Scientist: A histidine sits midway along an exposed strand of our target, an ACT domain-containing protein. The starting minibinder pairs its own strand with that one and lays a helix alongside.

The target is MPSFETVAPRADVWHTANAHCRVKYRLLAEAEADLLCRALNLFALQGLMPEQVHVERQDELLTMEILIEGLSWHRAQVLAEKLRNLISVCSVDLQSADTAWAAPVQATA

The starting binder is GKKISLSIDFSKISKEEIEKIAKKEGLKGSKENVWKYLLQVYLAALEELLGEKSIEEVAKNIGIDPKVIEEFRKILKNQ

Folding the sequences together gives this model.
């Protein structure tokens, strides 16, 4: 399969700006104890509860994956920027994990 | 080893456990308040488990009773 569209090309995304979506954050950061608390607290301040959190630490490097639902894509992007602004965070990747996002297989019917 | 990992599935925390915590901590009103509290406790437990800081240090930084963090650690270990 060649590249998918690099932006959310589905019209229903902009029509449902307040619609909940399921997203995955992947953070790469220098390992510091308070980083995990600060990162997850950003979600807590929004009243959001992660579905799953996976954390790995190896040497000085920390990776953190957060699967979460109940926010709009716009809010997810705002939170990604706040995460990127945390001290010691090197990068944040935000991906859609919505099952409806995978619906192209079903839509071919 | 030098590599530490932890995975938590919050969807497996039962409604009964959520209700007990809400009642015990006086969290009235909404699921969001309960989730906000649990996330902060989970944060503290994670930082202690993965980091170089003590439970007391993490609890102070977040403003949570250390005993609450220990209780939540037991829930995490049972997953």

What kind of evidence do we have?

Colleague: Every structure and outcome here is a computed prediction, with nothing measured in a lab. Each step mutates the binder and is compared with the running best.

Scientist: What comes of leucine in place of Ile4, whose backbone hydrogen-bonds to that of target Arg57?

Colleague: Predicted binding is about the same, so the starting design stays. The bond survives, probably because it doesn't involve the side chain.

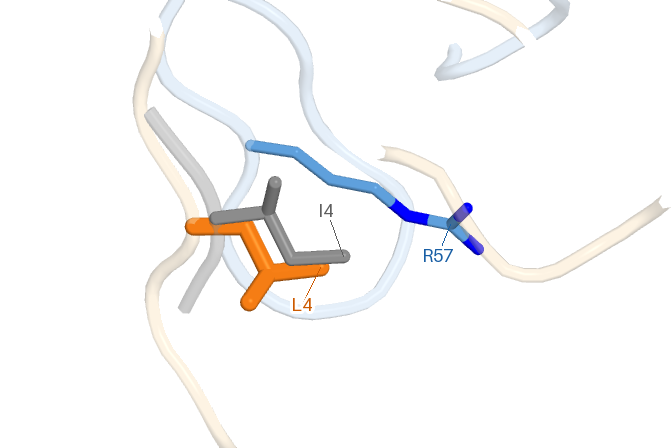
Leucine in place of Ile4 beside target Arg57, with the old side chain gray, the new one orange and the target blue. Throughout, dashed lines are the polar contacts of just the one model drawn; only those that persist from model to model count as bonds in the text.

Scientist: How about leucine in place of Tyr42, isoleucine in place of Glu47 and tyrosine in place of Asn61? Tyr42 rests against target Leu40 and Val53, Glu47 lies near the like-charged target Asp34, and Asn61 has no steady partner.

Colleague: They leave predicted binding level and aren't kept. Ile47 meets target Ala33 and Leu36, and Tyr61 hydrogen-bonds to target Asp34 and touches Cys37, but Leu42 loses contact. Gains and losses may cancel.

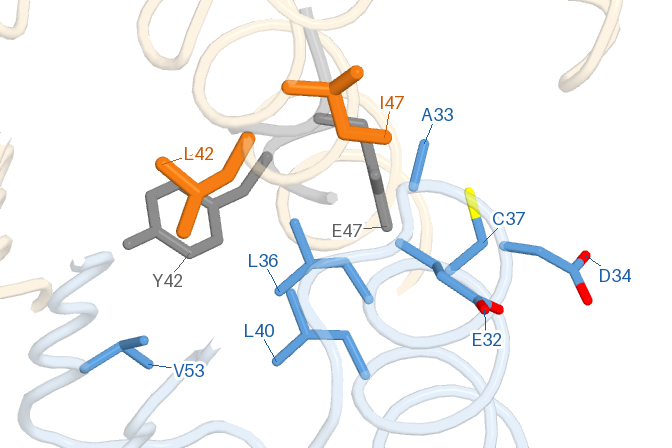
Isoleucine in place of Glu47 and leucine in place of Tyr42, with target Ala33, Asp34, Leu36, Leu40 and Val53.

Scientist: And phenylalanine in place of Val58, in the third helix, with no lasting target contact?

Colleague: No real change in binding is predicted. The larger ring finds no steady partner either, and valine stays.

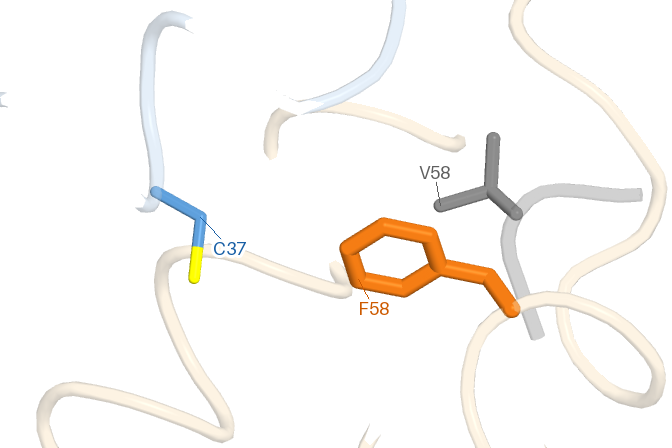
Phenylalanine in place of Val58, with target Cys37.

Scientist: Leu43, in the binder's second helix, leans on target Cys37 and Leu40. What does asparagine in its place do?

Colleague: Modelled binding holds steady, and leucine remains. Asparagine reaches the same two residues, perhaps because it is similar in size.

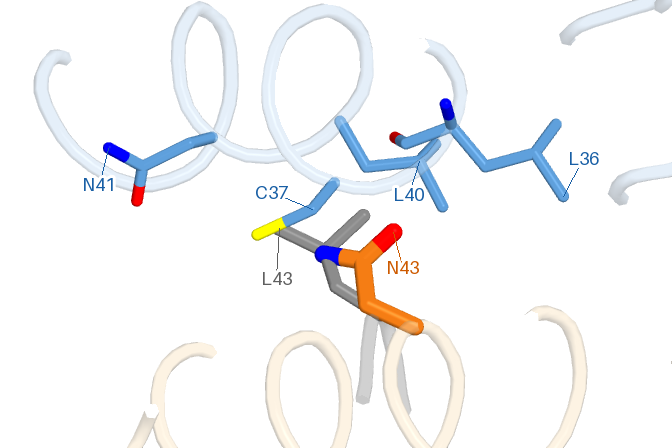
Asparagine in place of Leu43, with target Cys37 and Leu40.

Scientist: Take alanine in place of Ile18, phenylalanine in place of Trp35 and isoleucine in place of Leu38. Only Trp35 touches the target, at Met49.

Colleague: Predicted binding hardly moves, so none is kept. Phe35 lies against target Leu48, Met49 and Pro50, while the other two stay off the interface. A smaller aromatic ring seems tolerable in this combination.

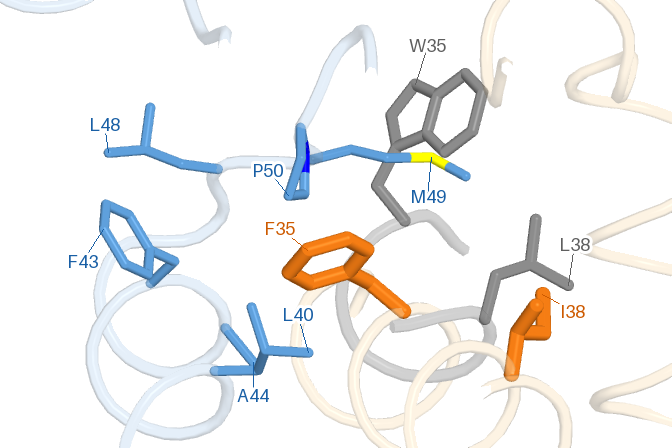
Phenylalanine in place of Trp35 and isoleucine in place of Leu38, with target Leu48, Met49 and Pro50.

Scientist: What about serine in place of Gly1, methionine in place of Leu6 and lysine in place of Ser11? Gly1 has no steady contact, Leu6 pairs backbones with target Val55, and Ser11 grazes target Glu51.

Colleague: This step is predicted to boost binding greatly and becomes the running best. Lys11 forms a salt bridge with target Glu51, Met6 keeps the backbone bond, and Ser1 brushes target Gln58 and Asp59. Binder Ser7, Ile8 and Leu46 gain packing against target His54, Val53 and Val55 respectively, though binder Phe10 and Leu39 lose some. The charge pair and a snugger strand may both help, but this step can't divide the credit.

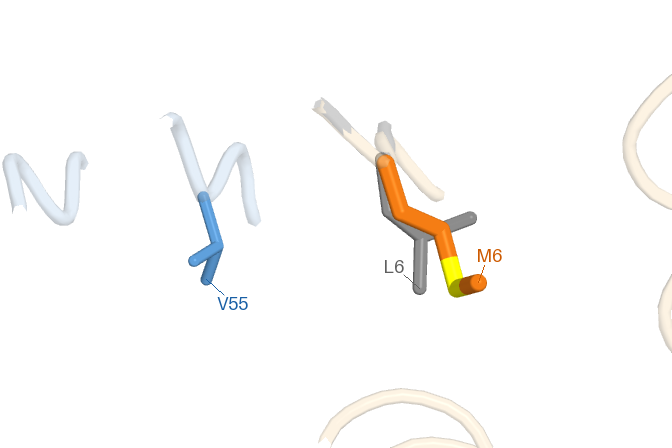
Methionine in place of Leu6, with target Val55.

Scientist: Binder Leu43 now touches target Leu36, Cys37 and Leu40. What happens with alanine in its place?

Colleague: That is predicted to diminish binding, and it is dropped. Alanine no longer reaches target Leu40, and several strand contacts disappear. A methyl group is probably too small to cover this hydrophobic patch.

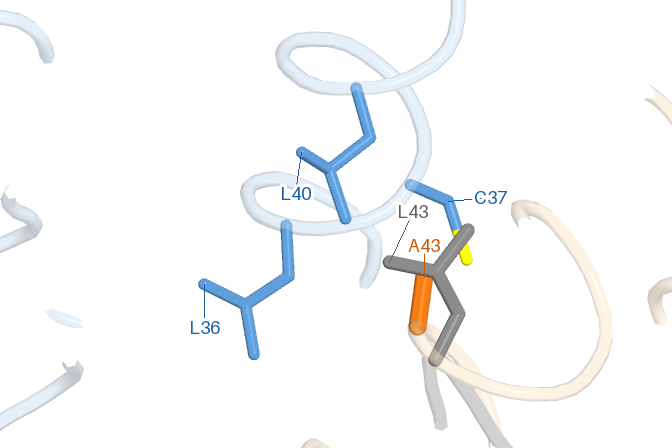
Alanine in place of Leu43, with target Leu36, Cys37 and Leu40.

Scientist: Consider glutamate in place of Ile4, serine in place of Lys11 and aspartate in place of Trp35. Their target partners are the Arg57 backbone, Glu51 and Met49, respectively.

Colleague: Predicted binding diminishes sharply, so all three are discarded. The binder can't be placed reliably. Losing a salt bridge and swapping two hydrophobic residues for acids could each contribute.

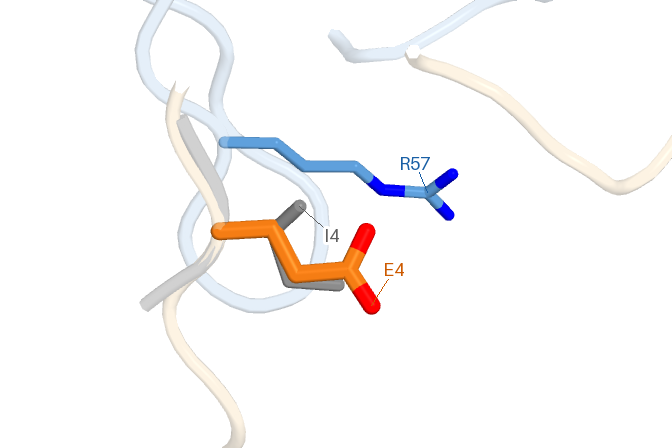
Glutamate in place of Ile4, with target Arg57.

Scientist: What of methionine in place of Gly51, which ends the second helix without a steady target contact?

Colleague: It is predicted to diminish binding greatly, and glycine stays. Met51 only skims target Glu32, Leu36, Arg57 and Leu62, and the binder shifts. Its Phe10 gains contacts, but its Ser7 loses packing against target His54, as do its Ile8 and Tyr42 against target Val53. In this design, the added bulk seems to cost the fit along the target's strand.

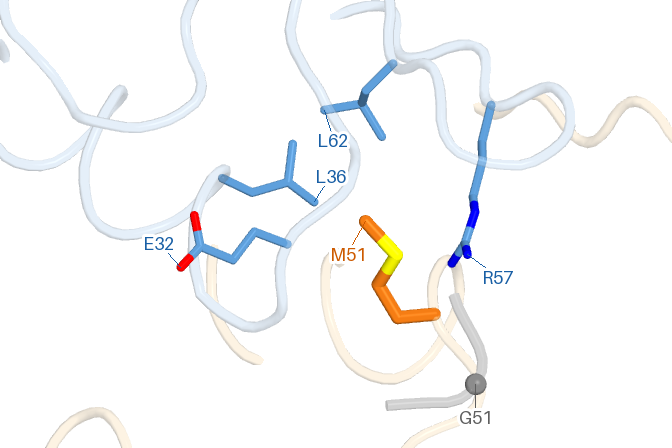
Methionine in place of Gly51, with target Glu32, Leu36, Arg57 and Leu62.

Scientist: And tyrosine in place of Ile8, which both pairs backbones with target Val53 and nestles against it?

Colleague: Expected binding is greatly diminished, so isoleucine stays. No dependable arrangement of the complex emerges. The ring may be too bulky for the space beside the paired strands.

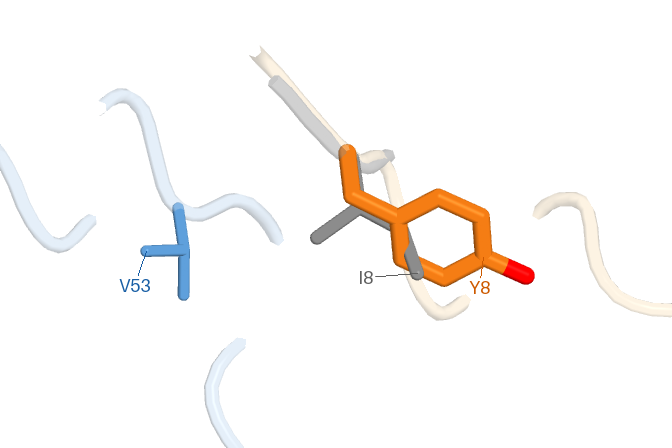
Tyrosine in place of Ile8, with target Val53.

Scientist: Met6 shares a backbone bond with target Val55. What does leucine in place of Met6, the starting residue, do?

Colleague: The reversal is predicted to diminish binding, so methionine is retained. The backbone bond persists, but binder Ile8 loses its packing against target Val53. This isolates a contribution from Met6, which may help the nearby strand settle.

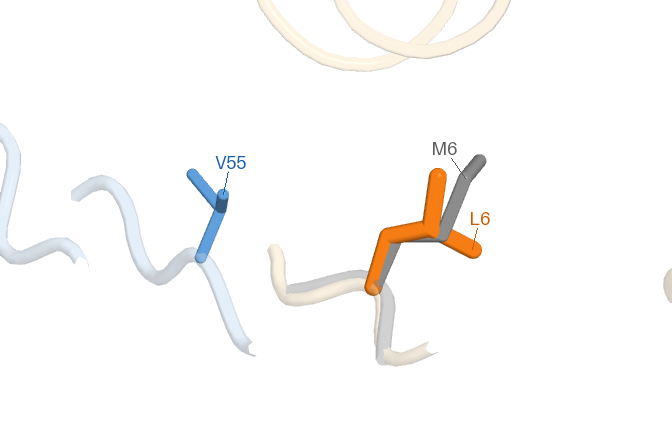
Leucine in place of Met6, with target Val55.

Scientist: How does histidine in place of Asp9 fare? The aspartate lies against target Gln52 and hydrogen-bonds to it.

Colleague: It diminishes predicted binding steeply and is set aside. Histidine keeps the contact but loses the hydrogen bond. The binder shifts, gaining contacts through its Ser1 and Phe10, while its Ile8 and Tyr42 stop packing against target Val53. Aspartate's bond may help hold the strand in position.

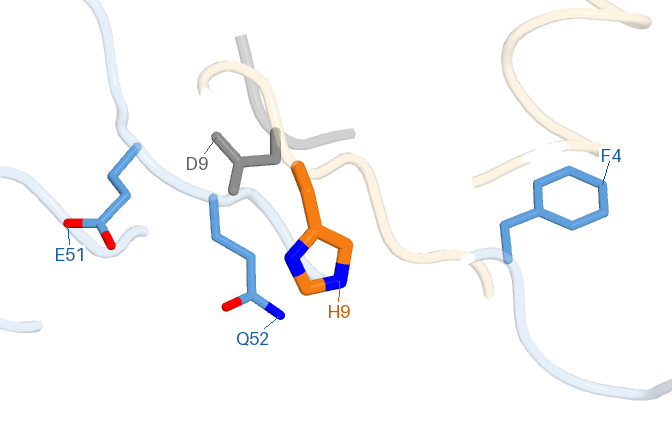
Histidine in place of Asp9, with target Glu51 and Gln52 and the old binder laid onto the new pose.

Scientist: What about tyrosine in place of Leu43, which sits on target Leu36, Cys37 and Leu40?

Colleague: Binding is predicted to diminish, and leucine stays. Tyr43 gains a hydrogen bond to the backbone of target Asn41 but leaves target Leu36. The polar bond apparently doesn't make up for the altered hydrophobic fit.

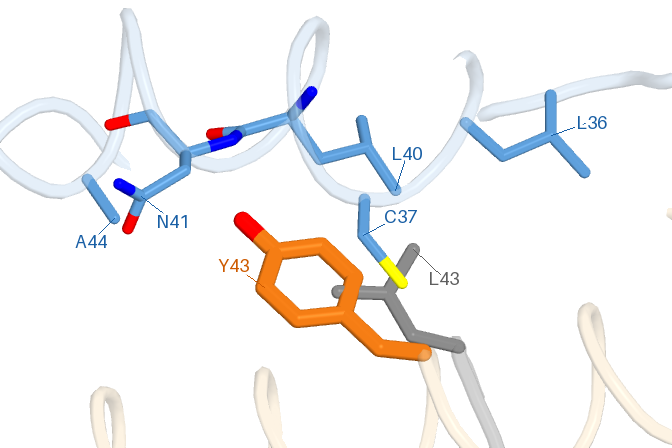
Tyrosine in place of Leu43, with target Leu36, Cys37, Leu40 and Asn41.

Scientist: Now take glycine in place of Ser1, leucine in place of Met6 and phenylalanine in place of Leu43. Ser1 brushes target Gln58 and Asp59, Met6 pairs with target Val55, and Leu43 covers that same helical patch.

Colleague: Together they diminish modelled binding and aren't kept. Phe43 reaches target Leu36, Leu40, Val53 and Met64, and the other two positions keep their contacts. However, binder Ile8 and Leu50 lose packing against target Val53 and Arg57. Leucine at position 6 is unfavorable by itself, so the ring can't be singled out.

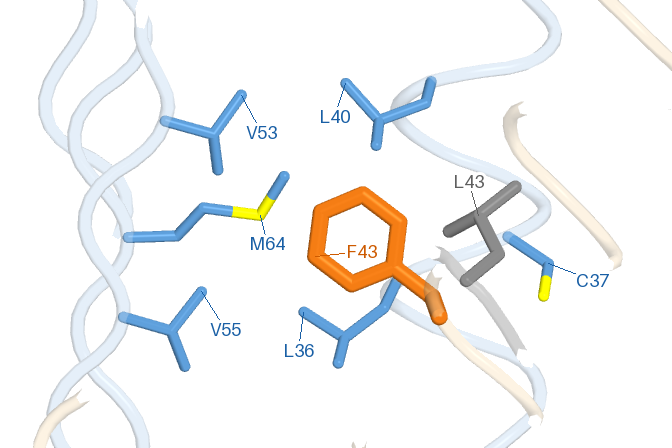
Phenylalanine in place of Leu43, with target Leu36, Leu40, Val53 and Met64.

Scientist: What follows from asparagine in place of Ser7, leucine in place of Lys36 and arginine in place of Glu47? Ser7 hydrogen-bonds to target His54, Lys36 currently has no steady contact, and Glu47 touches target Ala33 near Asp34.

Colleague: The set is predicted to diminish binding severely and is dropped. Without a trustworthy model of the complex, contacts can't explain why. Disturbing the serine's bond to the histidine is one possibility.

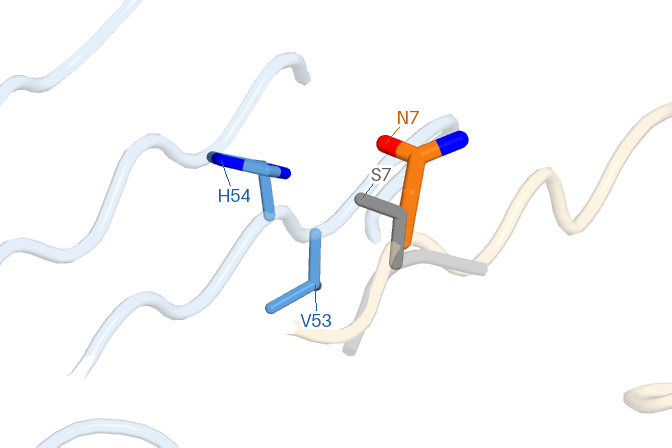
Asparagine in place of Ser7, with target Val53 and His54.

Scientist: And lysine in place of Ile62, a third-helix residue with no regular target partner?

Colleague: That mutation is predicted to boost binding and joins the running best. Lys62 just grazes target Cys37, and binder Phe10 regains packing against target Glu51. Such small changes don't clearly explain the gain.

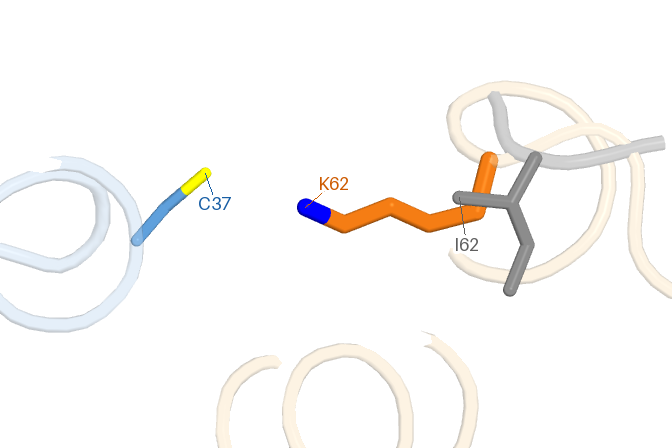
Lysine in place of Ile62, with target Cys37.

Scientist: How about leucine in place of Lys3, methionine in place of Ile4 and glutamate in place of Leu39? Lys3 forms a salt bridge with target Glu56, Ile4 pairs with target Arg57, and Leu39 lightly touches target Leu40 and Pro50.

Colleague: Computed binding is greatly diminished, and the running best stands. The binder's position becomes uncertain. Removing the salt bridge or putting a charge beside a hydrophobic surface could be responsible, but the mutations aren't separated.

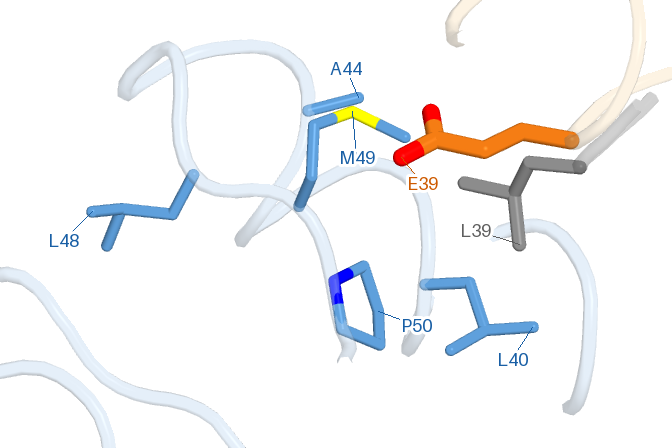
Glutamate in place of Leu39, with target Leu40, Met49 and Pro50 and the variant laid onto the earlier design's pose.

Scientist: What does methionine in place of Gly51 do in the current running best? The glycine still has no steady target contact.

Colleague: Here it is predicted to boost binding, and it is kept. Met51 settles against target Ala31, Glu32, Ala33, Leu36 and Leu62, a largely nonpolar patch that plausibly suits a flexible hydrophobic chain. Binder Tyr42 adds a hydrogen bond to the backbone of target Val53, and binder Lys36 and Leu50 gain contacts with target Ala44 and Val55. Only Lys62 distinguishes this binder from the earlier Met51 variant, so the methionine's effect appears to depend on it, though the contacts don't show how.

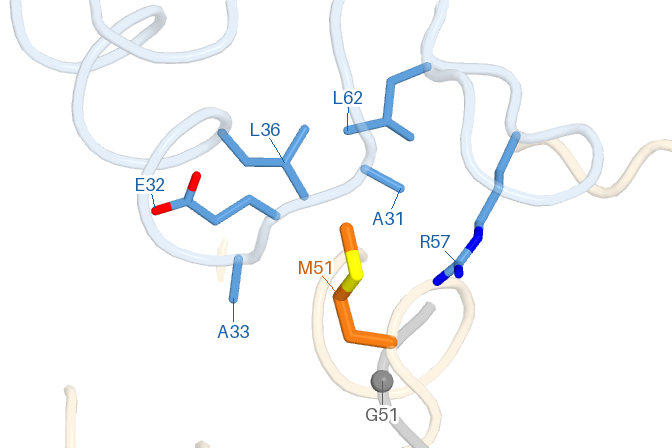
Methionine in place of Gly51, with target Ala31, Glu32, Ala33, Leu36 and Leu62.

Scientist: Which design is best overall?

Colleague: That one, with a large predicted boost in binding over the start. It carries Ser1, Met6, Lys11, Met51 and Lys62.

Its sequence is SKKISMSIDFKKISKEEIEKIAKKEGLKGSKENVWKYLLQVYLAALEELLMEKSIEEVAKNKGIDPKVIEEFRKILKNQ

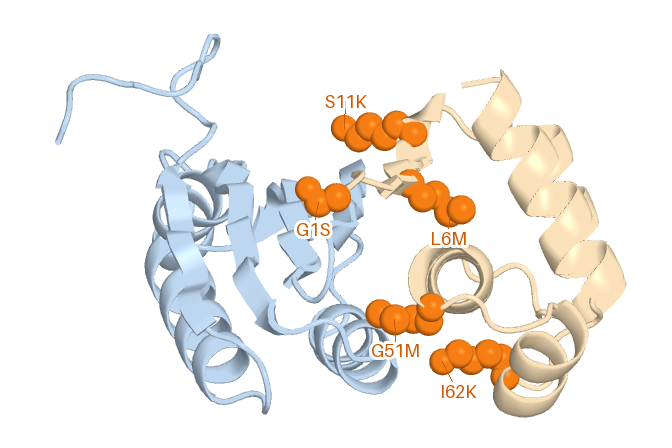
The whole final complex, with the target pale blue, the binder pale orange and side chains that differ from the start as orange spheres.

Scientist: So what does this target want from a binder?

Colleague: The predictions favor backbone pairing from binder positions 4, 6, 8 and 10 to target Arg57, Val55, Val53 and Glu51. Along that binder strand, they prefer methionine at 6, isoleucine at 8 and a hydrogen-bonding aspartate at 9. The favored design also offers a small hydroxyl at 7 to target His54, and lysines at 3 and 11 to target Glu56 and Glu51, though none of these is tested alone.

On the binder's second helix, they favor hydrophobic cover: an aromatic ring at 35 over target Met49, a medium-sized residue such as leucine at 43 against the target's helix, and methionine at 51 when lysine is at 62.

They argue against tyrosine at 8, histidine at 9, alanine or tyrosine at 43, and methionine at 51 with isoleucine still at 62. Acids at the hydrophobic positions 4, 35 and 39 also look worth avoiding, although that evidence comes only from combined mutations.